User: What is the target?

Model: It is a bacterial methylated-DNA--protein-cysteine methyltransferase, a DNA repair protein, or possibly one domain of it.

User: Here is the target sequence: MSETDNFRHRVLQIIAAIPYGQVTTYGNVAQLAGSPRAARQVGGVLRKLPEGSTLPWHRVINRHGEISQQGEDFKRQRQALLEEGIMFEGGQIDLQKYGWKW

The starting minibinder has 86 residues: QQNLQNAAAALQNLFLTGDPDKVPGLTPEQIEFYKSLSPEEKQGMKEMGKGDSPAFRRLLKKMAKNPKMRKYVKEFEKIHREIVSQ

Computed backbone of the complex, before any changes:
């Protein structure tokens, strides 16, 4: 398995562990995957997931508590988070309240 | 479904961290099962993302034999299949 595939699979295993109703950041996923400077690469991994994926990519947001996506992808992610009981205030999620705690 | 998914996520976190005191939402049964495992068996969960992992398969088989843990096997098999298909 290539090193690129190893990083991708580590990222996917980490996001699979994010509990329902909680969120984390691209930077935290990158840190947990062993590559603390790779937050943008985490974003790339998640964008390549097929639309039918049940991995909880929607639980990953930016360090400001905001959805980074635009357009239809923004709407889908926002709706998925709302369905989990996560509330937005001014376009931001309260990371103290909803942040994955470990 | 949500309770099961959250309990499965807590169990995954336990295998990732190795410290039951630092993972919220664990059941006593999850902690006891985890503590019953050898270091090699615990390594099996870290191999969930690999396409062919005998250690992961052995861990799931052991989990399936425990009446209180077998409910997580389907969840972990689903997650495994999705990861390795990427």

Where do they meet?

Model: The site spans the target's helical stretch from R8 to A17, plus loop residues including Y20, T54, L55, W100 and W102. The binder faces it with helices 1, 3 and 5. Every structure and binding effect here is predicted by computer, not measured.

User: In binder helix 3, G49 hydrogen-bonds through its backbone to target H9. What does G49P do?

Model: The swap is expected to make little difference, so the starting design remains the baseline. Proline keeps that bond and rests against target H9 and Q13, but binder I83 and Q86 lose backbone hydrogen bonds, perhaps cancelling the gain.

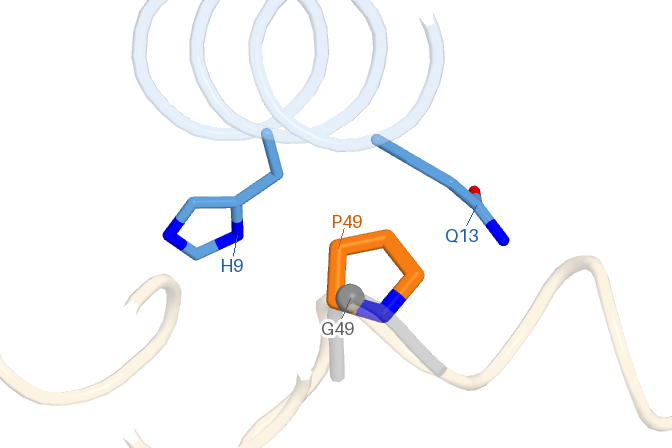
G49P beside target H9 and Q13, with the old side chain gray, the new one orange and target residues blue. In every panel, a dashed line is a polar contact in that particular model; the text follows the consensus of the predictions, so the two can differ.

User: In helix 1, N6 touches target Y20 and bonds to its backbone, while A9 meets target A17. What about N6L with A9M?

Model: Together they are expected to hurt badly. No reliable pose emerges. Losing the polar side chain or crowding target A17 could be responsible.

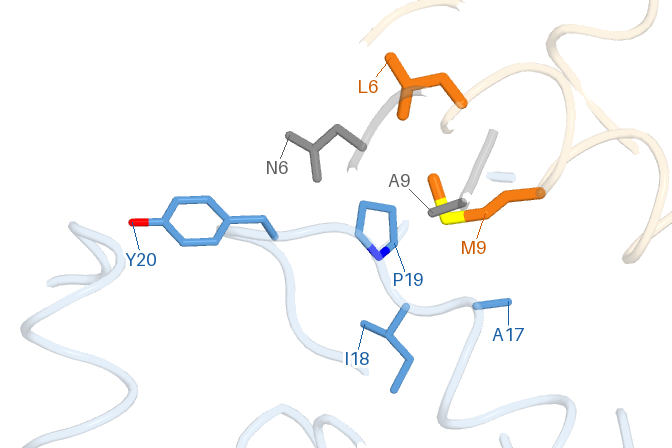
N6L and A9M near target A17 and Y20.

User: I83, in helix 5, nestles against target H9, L12 and Q13, its backbone bonding to H9. How does I83F fare?

Model: It is expected to hurt greatly. The binder cannot be placed with confidence, possibly because the rigid ring does not fit where isoleucine does.

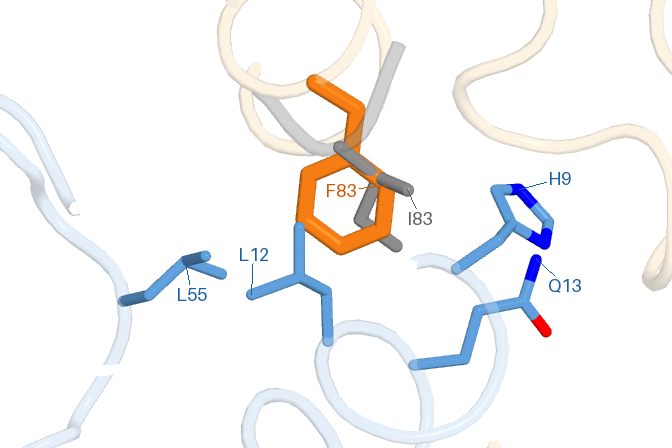
I83F among target H9, L12 and Q13.

User: And A9S with E82Y? A9 touches target A17, while E82 in helix 5 hydrogen-bonds to target T54 and touches L55.

Model: This candidate is expected to hurt severely. Its pose is uncertain. Tyrosine may fail to replace the carboxylate's bonds, though neither swap is isolated.

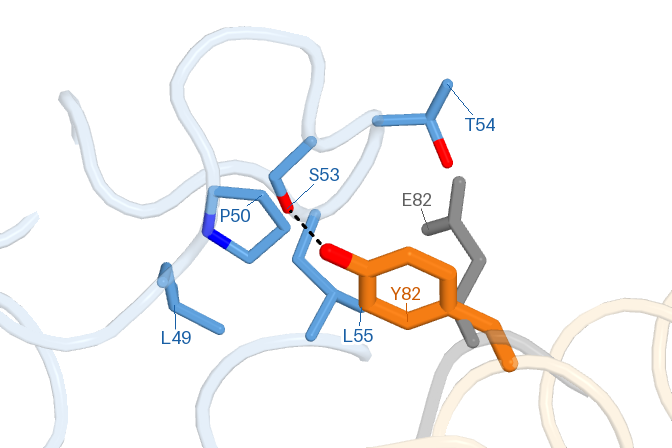
E82Y by target S53, T54 and L55.

User: What if G49, with just its backbone bond to target H9, gets the swap G49N?

Model: That is expected to help greatly, and it becomes the baseline. Asparagine keeps the bond, contacts target H9, R10 and Q13, and hydrogen-bonds to Q13, as binder Q12 now does too. An amide both donates and accepts hydrogen bonds, which probably suits the target's glutamine.

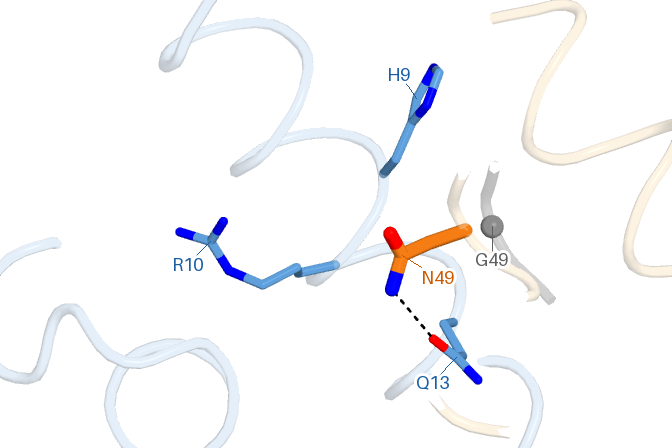
G49N with target H9, R10 and Q13.

User: Suppose N49F and I83H replace that asparagine and the isoleucine lying against target H9, L12 and Q13?

Model: The pair is expected to hurt. The binder shifts, with H83 moving to target P50, S53 and L55. F49 touches target H9, L12, Q13 and L55 but cannot make the side-chain bond to Q13. Either change could explain the setback.

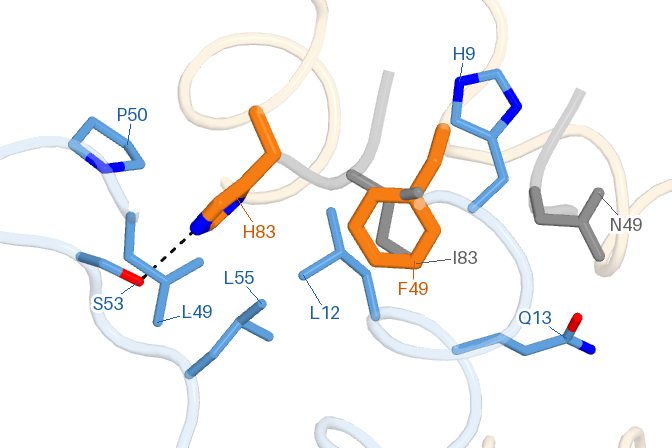
N49F and I83H near target H9, Q13, S53 and L55.

User: N49D keeps the shape of the side chain that bonds to target Q13. What happens?

Model: It is expected to hurt sharply. Aspartate still meets target H9 and R10, but both it and binder Q12 lack bonds to target Q13. Its side chain cannot donate a hydrogen bond, which suggests the amide matters more than a negative charge near target R10.

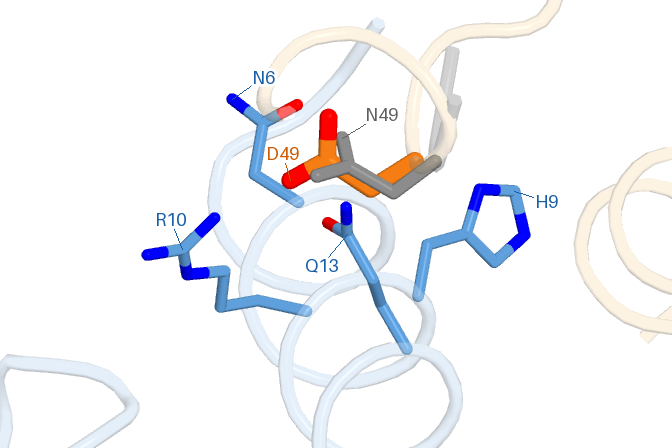
N49D facing target H9, R10 and Q13.

User: In the baseline, N13 of helix 1 leans on target W100. What about N13S?

Model: This swap is expected to help and is carried forward. Serine hydrogen-bonds to target W100, although binder Q2 loses its packing against target Y20. A smaller polar group may fit more comfortably here.

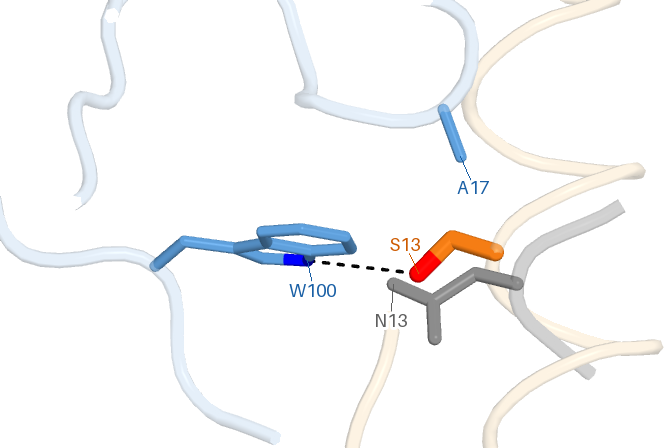
N13S beside target A17 and W100.

User: Q2, at the binder's tip, now only grazes target Y20, while Q12 in helix 1 bonds to target Q13 and touches A17. How do Q2P and Q12L do?

Model: They are expected to help, and both join the baseline. P2 makes no lasting contact, binder L12 covers target A16 and A17, and binder L16 gains target Q13. Burying leucine against two alanines is a plausible reason, but proline's share is unknown.

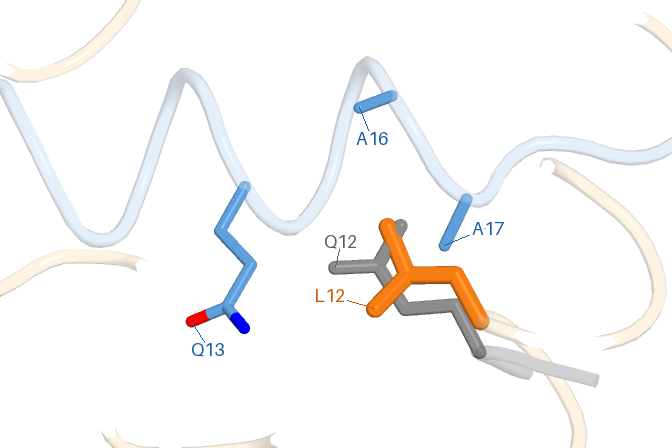
Q12L near target Q13, A16 and A17.

User: What of L12K with I83T, changing that leucine on target A16 and A17 and the isoleucine on target H9, L12 and Q13?

Model: The combination is expected to hurt heavily. It yields no dependable pose. Both swaps make greasy contacts more polar, so either may be costly.

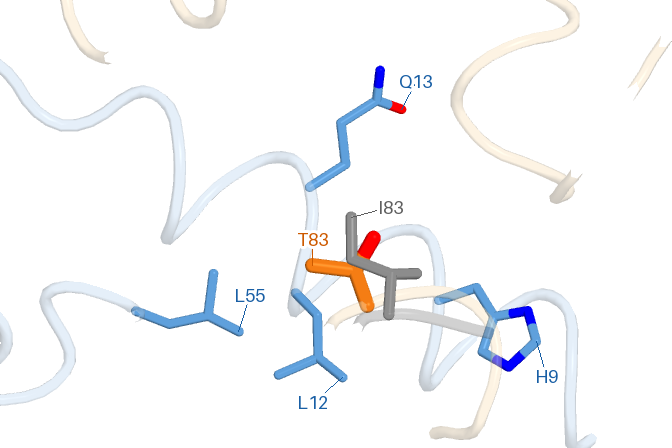
I83T, laid onto the earlier pose, by target H9, L12 and Q13.

User: In helix 1, Q5 bonds to the backbone of target T54, and L16 lies against target Q13 and W102. What follows from Q5H plus L16T?

Model: These are expected to hurt. H5 only brushes target T54, and T16 touches target W100 instead. New contacts form elsewhere but apparently do not repay the lost bond and leucine's reach.

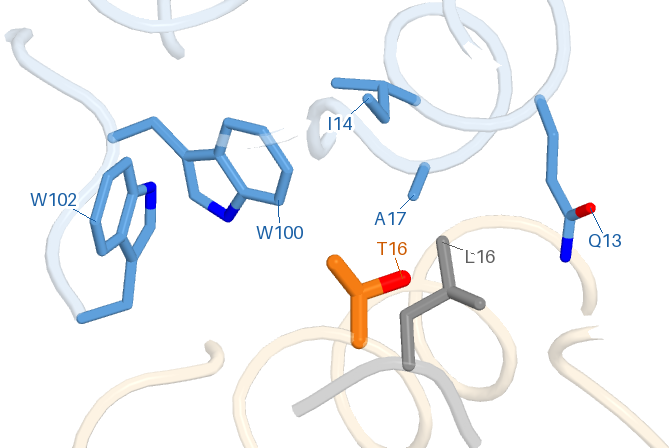
L16T with target Q13, W100 and W102.

User: And L16E alone, at that same contact with target Q13 and W102?

Model: It too is expected to hurt. Glutamate forms a salt bridge with target R10, but leucine's contacts vanish, binder S13 leaves target A17, and binder P24 leaves target P19. Nonpolar packing seems worth more here than a charge pair.

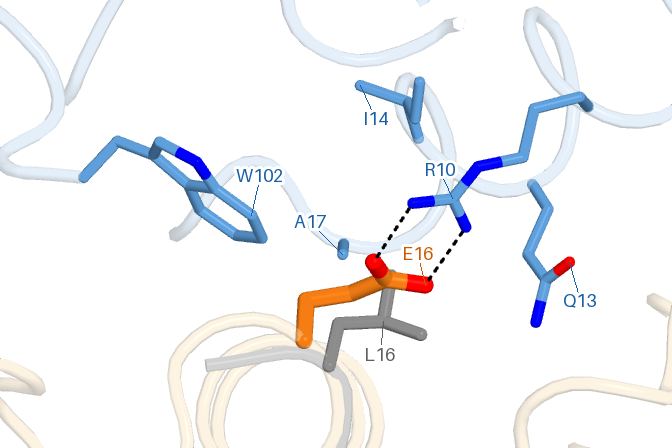
L16E near target R10, Q13 and W102.

User: The backbone of M45 in helix 3 bonds to target Q13, and V84 in helix 5 touches target H9. How about M45Y with V84Y?

Model: This candidate is expected to hurt a great deal. Y45 keeps the bond and adds packing against target Q13, but Y84 hardly reaches target H9. Despite some gains elsewhere, binder L16, P24 and I83 each lose an interaction, suggesting the added bulk disturbs the fit.

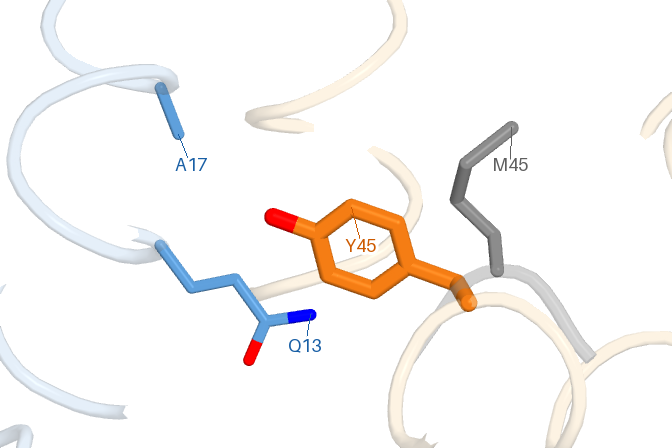
M45Y beside target Q13 and A17.

User: The binder's first residue just skims target Y20. What does Q1M do?

Model: It is expected to hurt substantially. Methionine has no stable target contact, and the contacts do not explain the result.

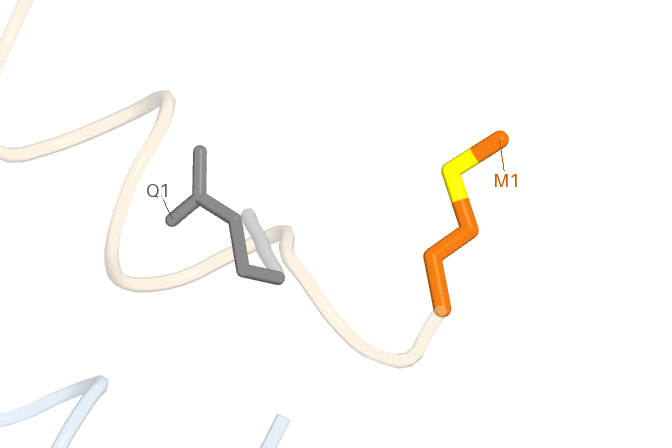
Q1M, with the old binder laid onto the new pose and no target residue close enough to draw.

User: Binder L12 covers target A16 and A17, and loop residue K22 lightly touches target K101 and W102. What about L12Y with K22R?

Model: Jointly they are expected to hurt badly. No convincing pose is found. Tyrosine may be too large for the alanine patch, though arginine could also contribute.

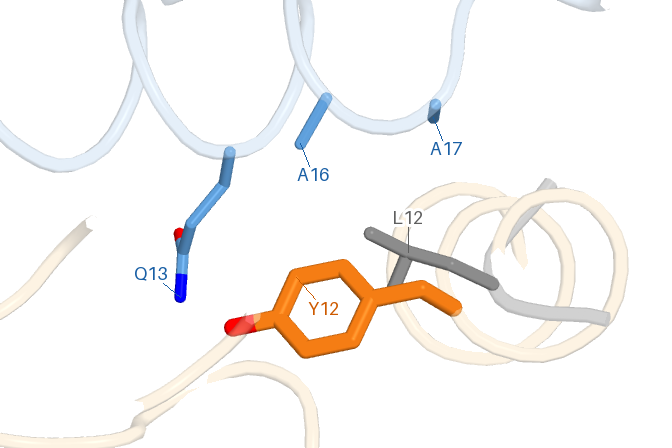
L12Y over target Q13, A16 and A17.

User: S13 now sits against target A17. How does S13L fare?

Model: Leucine there is expected to hurt greatly. The binder's placement becomes uncertain. Since serine also outperforms asparagine, space is probably tight.

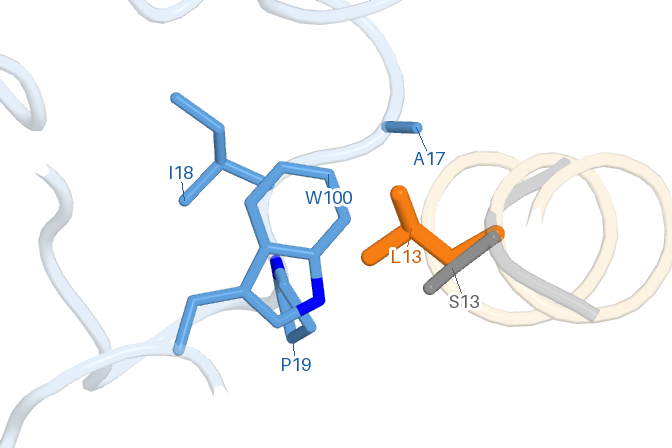
S13L, laid onto the earlier pose, near target A17 and W100.

User: What if I83A trims the side chain resting on target H9, L12 and Q13?

Model: The trim is expected to hurt severely. There is no trustworthy pose. With phenylalanine also faring poorly, this spot seems to need isoleucine's size and shape as well as its nonpolar character.

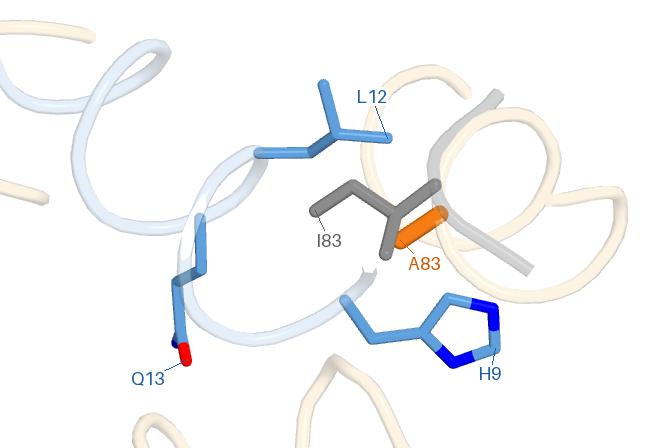
I83A, laid onto the earlier pose, by target H9, L12 and Q13.

User: And V84Y by itself, where valine touches target H9?

Model: Alone, it is expected to hurt. Tyrosine touches and hydrogen-bonds to target H9, but binder N49 and I83 lose their backbone bonds to that histidine, likely a poor trade. The larger penalty alongside M45Y suggests that swap does harm of its own in the pair.

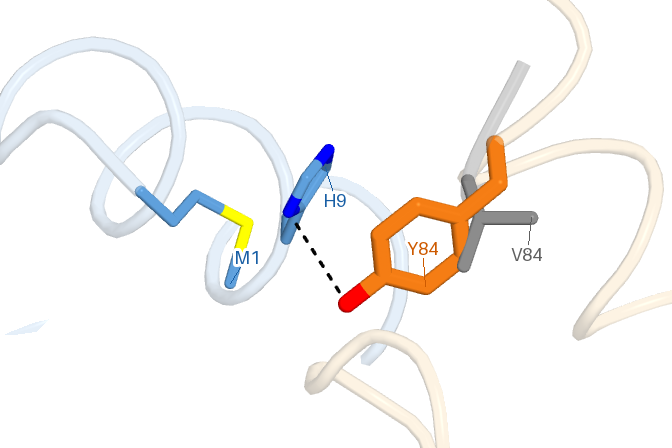
V84Y with target M1 and H9.

User: Which design is best overall?

Model: The candidate carrying Q2P, Q12L, N13S and G49N is predicted to bind far better than the start. Its sequence is: QPNLQNAAAALLSLFLTGDPDKVPGLTPEQIEFYKSLSPEEKQGMKEMNKGDSPAFRRLLKKMAKNPKMRKYVKEFEKIHREIVSQ

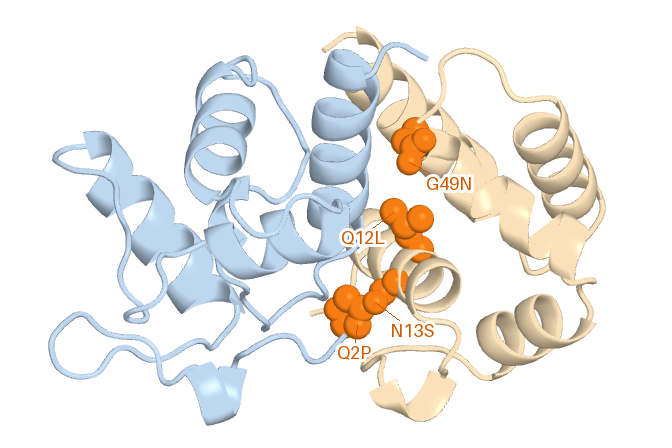
The final complex, with the target pale blue, the binder pale orange and the side chains changed from the start as orange spheres.

User: What does this target want from a binder?

Model: The predictions favor a close fit around target H9, Q13 and A17. On the binder, that means a neutral amide at 49 to bond with target Q13, and isoleucine at 83 against target H9, L12 and Q13. Helix 1 does best with a small polar serine at 13 and leucine at 16, reaching target Q13 and W102. Compact valine at 84 leaves the backbone bonds to target H9 intact.

Less certainly, because the evidence comes from paired swaps, they favor leucine at 12 over the target's two alanines, and hydrogen-bonding side chains at 5, 6 and 82.

They disfavor negative charge at binder positions 16 and 49, bulk at 13 and 84, and either shrinking or enlarging 83. Methionine at 1 is also disfavored, for no visible reason. A new salt bridge or hydrogen bond is not expected to pay here when it displaces several existing contacts.